Nanobody replacements against the cytochrome subunit of sulfide dehydrogenase

The target, the cytochrome subunit of sulfide dehydrogenase from Pseudomonadota: MREPSRLRPLAIAALLAGPCASAPAADAARAQEIVQGKCFICHGADGESSSPVFPRLAGQHAAYVARQLADYQSGRRKSDTMRPMVDDLSADDFVALGRYFESRTPLAHPQPDGELAQVGRFIFERGNPYSGIPSCASCHGRNGHGTDTLPRLAGQHAQYIESQLKKFNSRERTNDNAVMHSVASKLTELETKAVSAYISGMK

The starting binder, a 114-residue nanobody (VHH): QVQLQESGGGLVQAGGSLRLSCAASGSISTFDTAGWYRQAPGKQREFVAISRGDRSNYAGSVKGRFTISRDNAKNTVYLQMNSLEPEDTAVYYCNVSIRRRNYWGQGTQVTVSA

The predicted pose of the binder on its target:
């Protein structure tokens, strides 16, 4: 005599909802614990890395952050620095960290004034039809805010952007479905520096 | 304006040690971060060590051999490099961040002979 379990699609739903409906405060507390223990040294607790070689994470898309952490853990994205930071984290931790950094408000950063940034603006908005470079804006948005699957670029450190473009070109970084390799391989050194400078001052 | 002066580089045999210094001119107001980076010929500049507050972190290739420290009274950042290997040969740069502005040193050459 079990009962009312014929009525209990509700009980099954309640059981499924219970564990999966962990309080958002518990996820946030777990993410904050991880950030205070590991992430903040390089990225800042506010996601506003002050070192030009570590990316700013404030306002970065949650799914992108979670995917990069998983890719570091699996070795799909290589980093001697990040791999040890994520080896002991769970997939749920990656989701929580993604939400944590997405919820941070990006700060405004100085807009570059020089000719280099003007060349960078042209490449970002129009690409280079002579070399076959598509506009960066066509995928990452005119303001560089990305999409739910493509990263926000706006306000990112120029040195980080330049480094990642070079790594996509050399295939040191390959977690891009070959898309960023195709773009980066057509950029000259000057164009790489120029677009990186422009991106760093985008809002 | 902040300026950085690096010192302590040079030639050393494998297995040896060096201590790099990076002195910042300015007040003892807080660094957000202080760090060391290096660039070998034909390679991109890579991370070596970072300090923020009382916490530090290292690139995997130097962890356990190198130690970053700082002396706030002297506005100076150090990198103690032990058990040096030929692969550590590079120009070493310090970087500090103060009020969200980054400052780089000019670099000091470290050469490790076999």
């Amino acid at each position: 005599m079990r009962e009312p379990s014929r009525l209990r699609p509700l009980a099954i739903a309640a059981l499924l909802a219970g564990p999966c409906a962990s309080a958002p405060a518990a996820d946030a507390a777990r993410a904050q614990e991880i950030v205070q223990g590991k992430c903040f040294i390089c990225h800042g607790a506010d996601g506003e890395s002050s070192s030009p070689v570590f990316p700013r994470l404030a306002g970065q898309h949650a799914a992108y952050v979670a995917r990069q952490l998983a890719d570091y853990q699996s070795g799909r994205r290589k980093s001697d620095t990040m791999r040890p930071m994520v080896d002991d984290l769970s997939a749920d931790d990656f989701v929580a960290l993604g939400r944590y950094f997405e919820s941070r408000t990006p700060l405004a950063h100085p807009q570059p004034d020089g000719e280099l940034a003007q060349v960078g603006r042209f490449i970002f908005e129009r690409g280079n039809p002579y070399s076959g470079i598509p506009s960066c804006a066509s995928c990452h948005g005119r303001n560089g805010h990305g999409t739910d699957t493509l990263p926000r670029l706006a306000g990112q450190h120029a040195q980080y952007i330049e480094s990642q473009l070079k790594k996509f070109n050399s295939r040191e970084r390959t977690n891009d479905n070959a898309v960023m390799h195709s773009v980066a391989s057509k950029l000259t050194e000057l164009e790489t520096k120029a677009v990186s400078a422009y991106i760093s001052g985008m809002k | 304006q902040v300026q950085l002066q690096e010192s302590g580089g040079g030639l050393v045999q494998a297995g040896g040690s060096l201590r790099l210094s990076c002195a910042a001119s300015g007040s003892i107001s807080t660094f957000d971060t202080a760090g060391w980076y290096r660039q070998a010929p034909g390679k991109q500049r890579e991370f070596v060590a970072i300090s923020r507050g009382d916490r530090s972190n290292y690139a995997g290739s130097v962890k356990g051999r190198f130690t970053i420290s700082r002396d706030n009274a002297k506005n100076t950042v150090y990198l103690q490099m032990n058990s040096l290997e030929p692969e550590d040969t590079a120009v070493y740069y310090c970087n500090v961040s103060i009020r969200r502005r980054n400052y780089w040193g000019q670099g000091t050459q470290v050469t490790v002979s076999a």

The site centres on a target loop carrying Ser50, Ser51, Pro52, Val53 and Phe54, which meets the binder's CDRs and its framework residues Tyr37, Phe47 and Trp104. CDR2 also lies against a target helix bearing Phe40, Ile41 and Cys42, while framework Gln44 reaches target Ser163 and Lys166. Numbering is sequential along each chain and follows no antibody scheme.

All structures and outcomes here are computed predictions, and none is a laboratory measurement. Each trial makes one replacement in the template, the best binder so far.

Trial 1 is Asn102Trp, in CDR3, and this variant's predicted affinity is far lower than the template's. Asn102 hydrogen-bonds to the backbone of target Ser50 and rests against Pro52. With tryptophan, the binder cannot be placed reliably, perhaps because the double ring is too large to fit beside this loop.

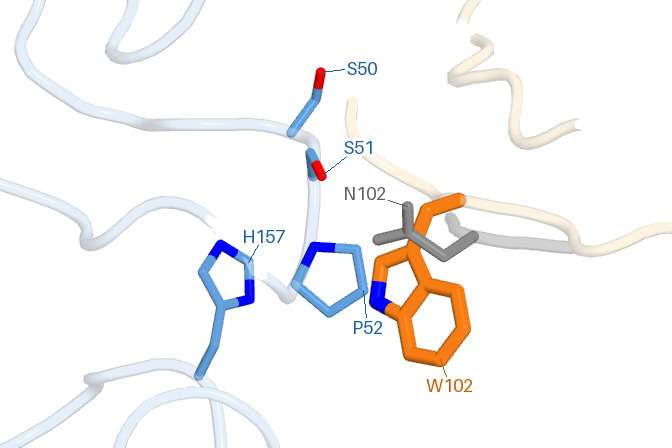
Asn102Trp, with the old side chain in gray, the new one in orange, and target Ser50, Ser51, Pro52 and His157 in blue. These views use one predicted model apiece and draw its polar contacts as dashes; the text counts only contacts that most of the models share.

In trial 2, modelled affinity after Arg52Lys, in CDR2, stands above that of the template. Lysine keeps arginine's charge and its packing against target Phe40 and Ile41, but here lacks its hydrogen bonds to Ser50 and the Ile41 backbone. Among other shifts, binder Asn95 gains contact with target Pro52, and binder Thr33 trades a hydrogen bond to target Ser50 for packing. The slimmer side chain may fit more easily, though the contacts do not clearly explain the gain. Lys52 is carried forward.

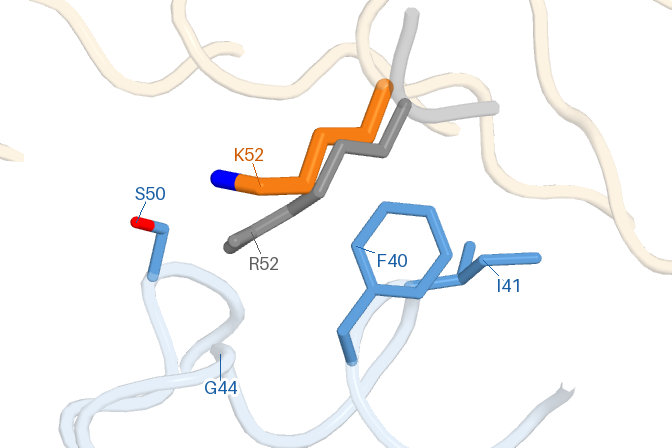
Arg52Lys beside target Phe40, Ile41, Gly44 and Ser50.

In trial 3, the binder with Lys52Phe is predicted to underperform the template by a wide margin. Lysine lies along target Phe40 and Ile41, whereas the phenylalanine variant has no dependable binding mode. Although those neighbours are hydrophobic, the position may need a side chain with some polarity.

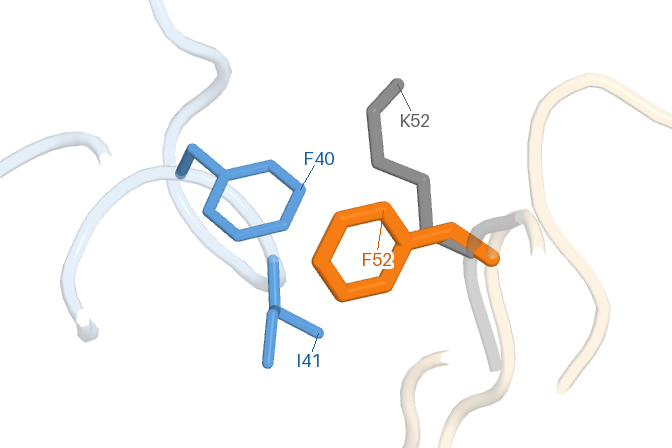
Lys52Phe laid onto the template's pose, with target Phe40 and Ile41.

If Asn102Phe is applied to CDR3, as in trial 4, binding is expected to go up. The hydrogen bond to the target Ser50 backbone goes, but the ring spreads across Ser50, Ser51, Pro52 and His157. A single ring plausibly fills a space too tight for tryptophan. Elsewhere, binder Thr33 gains a hydrogen bond to the target Ser50 backbone as binder Asp32 loses one to that serine, and binder Ile50 takes over from Arg55 in packing against target Ile41. Phe102 joins the template.

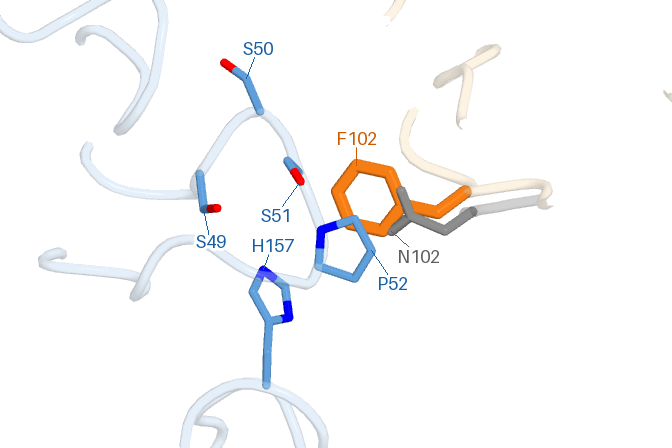
Asn102Phe with target Ser49 through Pro52, and His157.

Trial 5 is Ser56Lys, in CDR2, and its computed affinity is similar to the template's. Serine and lysine both only graze target Ile41, so the added charge apparently finds no partner.

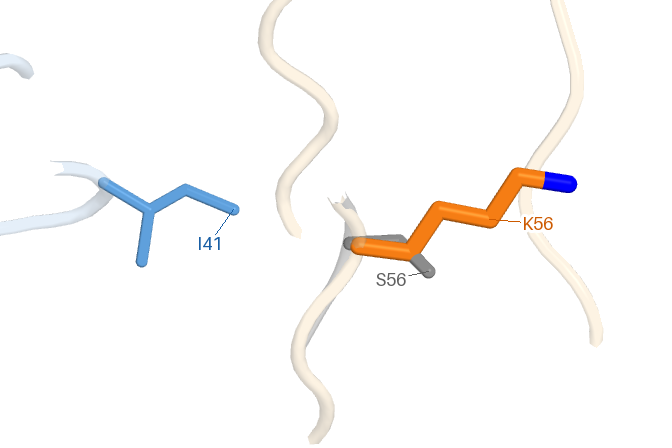
Ser56Lys near target Ile41.

In trial 6, predicted affinity after Thr33Asp, in CDR1, stands far below that of the template. Threonine sits against target Ser50 and hydrogen-bonds to its backbone, while aspartate yields no trustworthy model of the complex. A likely reason is the cost of stripping water from a carboxylate at so close a contact.

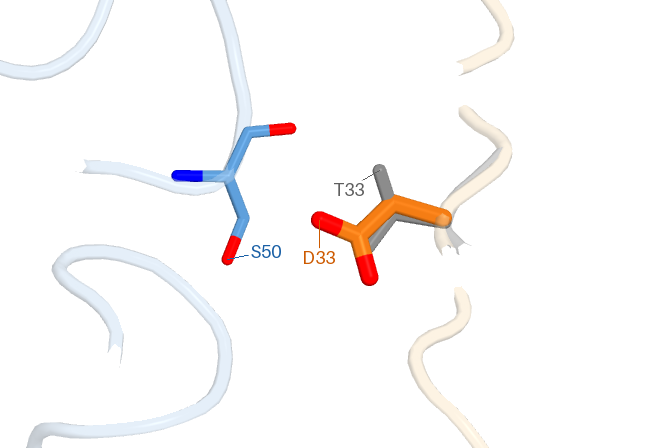
Thr33Asp superimposed on the template's pose, with target Ser50.

In trial 7, the binder with Ser56Ala matches the template in predicted affinity. Alanine brushes target Ile41 as lightly as serine does, which suggests that the hydroxyl contributes little.

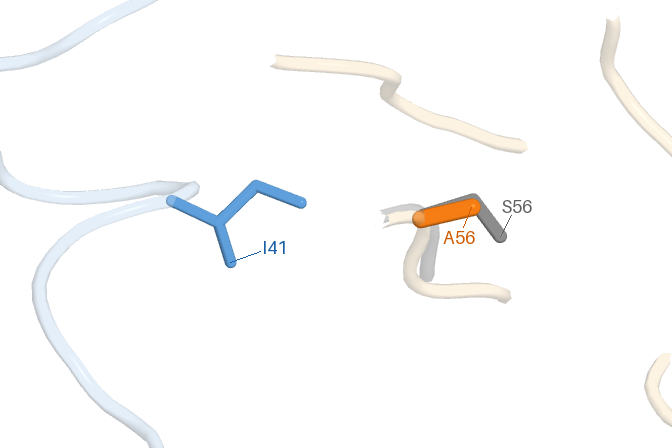
Ser56Ala near target Ile41.

If Ile50Asn is applied to CDR2, as in trial 8, binding is expected to drop sharply. Binder Ile50 nestles against target Ile41 and Phe54, and asparagine keeps only the Ile41 contact. The binder also shifts position, and its Thr33 loses the hydrogen bond to the target Ser50 backbone. A polar amide seems a poor match for this hydrophobic patch.

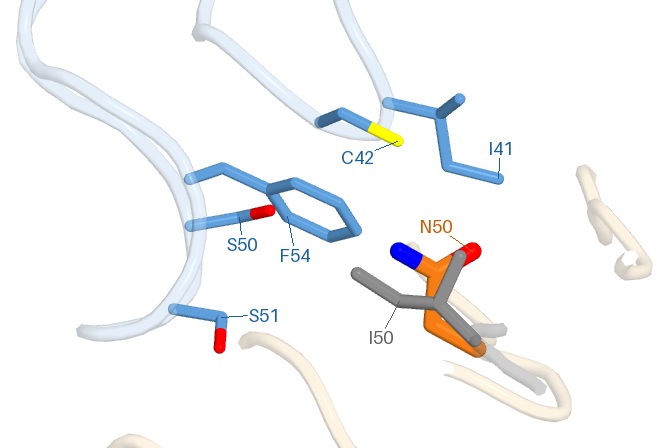
Ile50Asn with target Ile41, Cys42, Ser50, Ser51 and Phe54.

Trial 9 is Ser56Phe, and its modelled affinity is about the same as the template's. Even a large ring makes no more than serine's glancing contact with target Ile41.

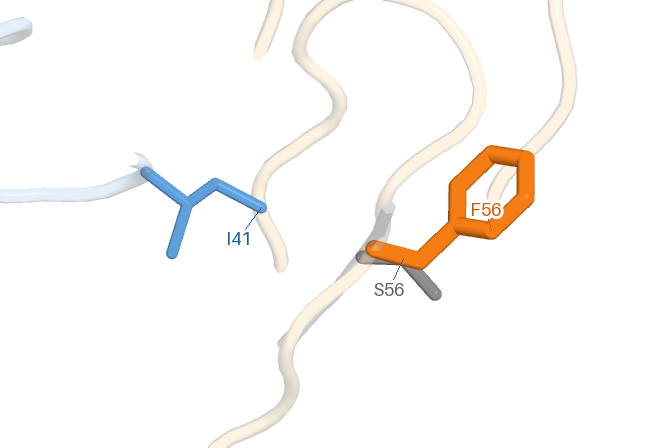
Ser56Phe near target Ile41.

In trial 10, computed affinity after Thr33Ile stands below that of the template. Isoleucine, branched like threonine, still leans on target Ser50, but it has no hydroxyl and the backbone hydrogen bond disappears. That loss or the extra nonpolar bulk could account for the decline.

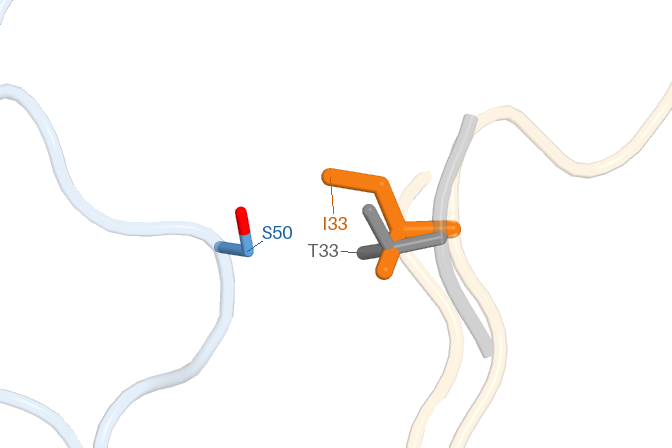
Thr33Ile beside target Ser50.

In trial 11, the binder with Ser56Glu is predicted to match the template. Glutamate, like serine, only skims target Ile41. Neither charge makes a clear difference, as would suit a position facing mostly solvent.

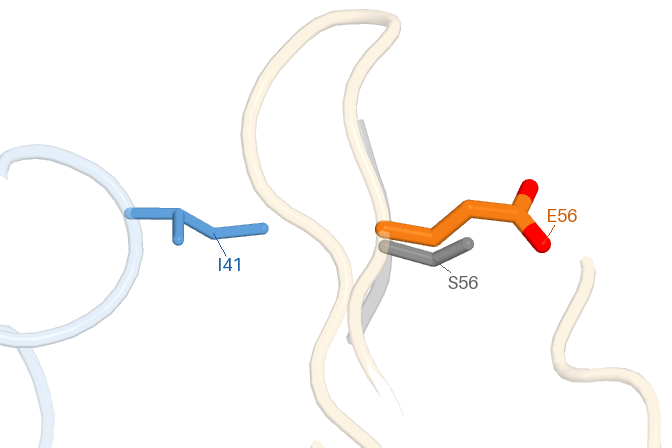
Ser56Glu near target Ile41.

If Lys52His is applied, as in trial 12, binding is expected to stay flat. Histidine keeps the packing against target Phe40 and Ile41 and adds hydrogen bonds to both their backbones and to Ser50. Binder Ile50 moves from target Ile41 to Ser50, while binder Arg55 regains target Ile41. The ring's polar nitrogens may explain why it is tolerated where phenylalanine is not, but the added bonds bring no net gain. Lys52 stays.

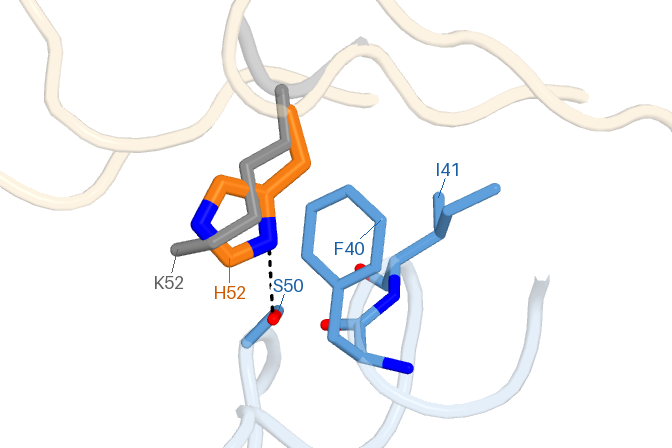
Lys52His with target Phe40, Ile41 and Ser50.

Trial 13 is Arg101Tyr, in CDR3, and its predicted affinity is similar to the template's. Arginine has no lasting contact with the target, and tyrosine only just reaches target Pro110, probably too lightly to matter.

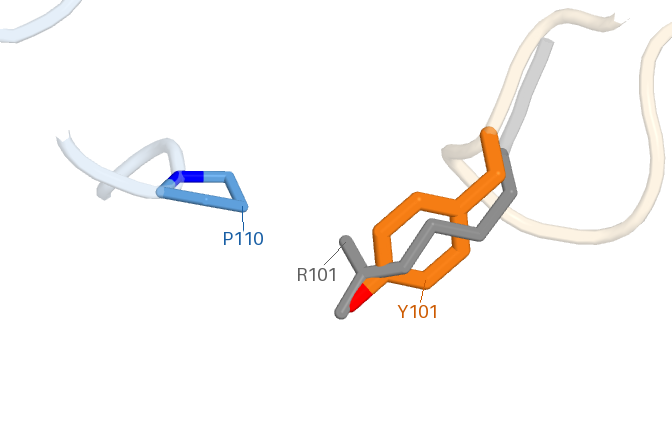
Arg101Tyr near target Pro110.

In trial 14, modelled affinity after Ile50Gln stands far below that of the template. Isoleucine's packing against target Ile41 and Phe54 gives way to a complex with no reliable arrangement. Amides of two lengths both fare badly, which points to polarity more than reach as the problem.

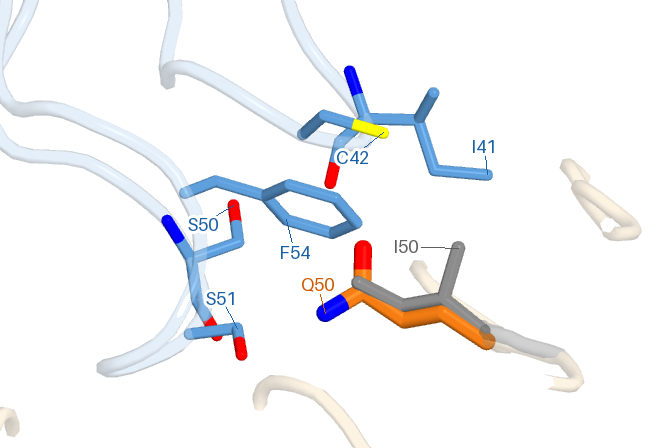
Ile50Gln overlaid on the template's pose, with target Ile41, Cys42, Ser50, Ser51 and Phe54.

In trial 15, the binder with Ser97Glu, in CDR3, is predicted to outbind the template. Ser97 touches target Ser50 in the starting design but has no persistent contact in the template. Glutamate makes only faint contact with target Ser49 and Ser50, and binder Thr33 loses its hydrogen bond to the target Ser50 backbone. These contacts do not explain the gain. Glu97 is kept.

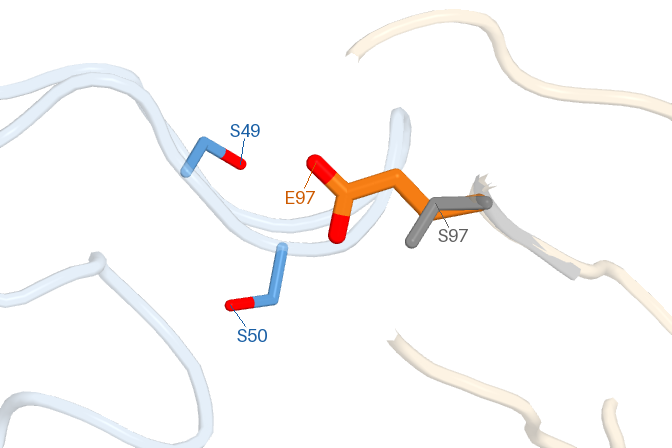
Ser97Glu near target Ser49 and Ser50.

The best design carries Arg52Lys, Ser97Glu and Asn102Phe. Its interface is modelled with confidence, and its predicted binding is far better than the starting binder's. Its sequence is: QVQLQESGGGLVQAGGSLRLSCAASGSISTFDTAGWYRQAPGKQREFVAISKGDRSNYAGSVKGRFTISRDNAKNTVYLQMNSLEPEDTAVYYCNVEIRRRFYWGQGTQVTVSA

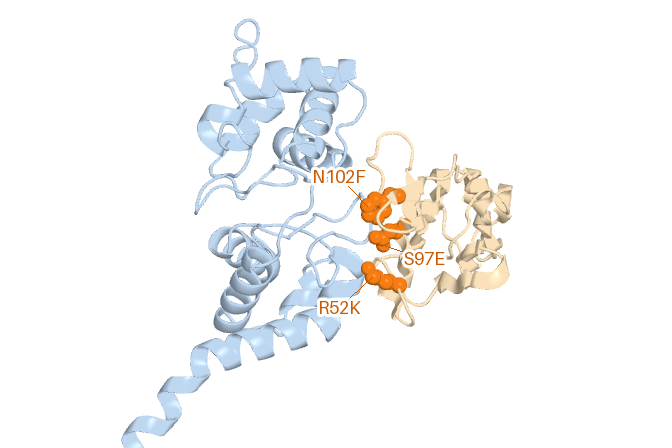
The final complex, with the target in pale blue, the binder in pale orange and the side chains that differ from the start as orange spheres.

Against this target, the predictions favor well-fitted packing over extra hydrogen bonds. They favor phenylalanine at binder position 102, against target Ser50 to Pro52 and His157, and hydrophobic isoleucine at binder position 50, against target Ile41, Cys42 and Phe54. Position 52 does best with lysine or histidine, which lie along target Phe40 and Ile41 while offering a polar group, and in the final model Lys52 also hydrogen-bonds to target Ser50. Small, neutral threonine is preferred at 33, and glutamate at 97 for reasons that remain unclear.

Binder Tyr37, Gln44, Phe47, Arg55, Asn95 and Trp104 complete the modelled interface, along with Arg100, which forms a salt bridge with target Asp46, but none of these is tested. Positions 56 and 101 are indifferent to the replacements tried. The predictions disfavor tryptophan at 102, phenylalanine at 52, polar amides at 50, and aspartate or, less severely, isoleucine at 33.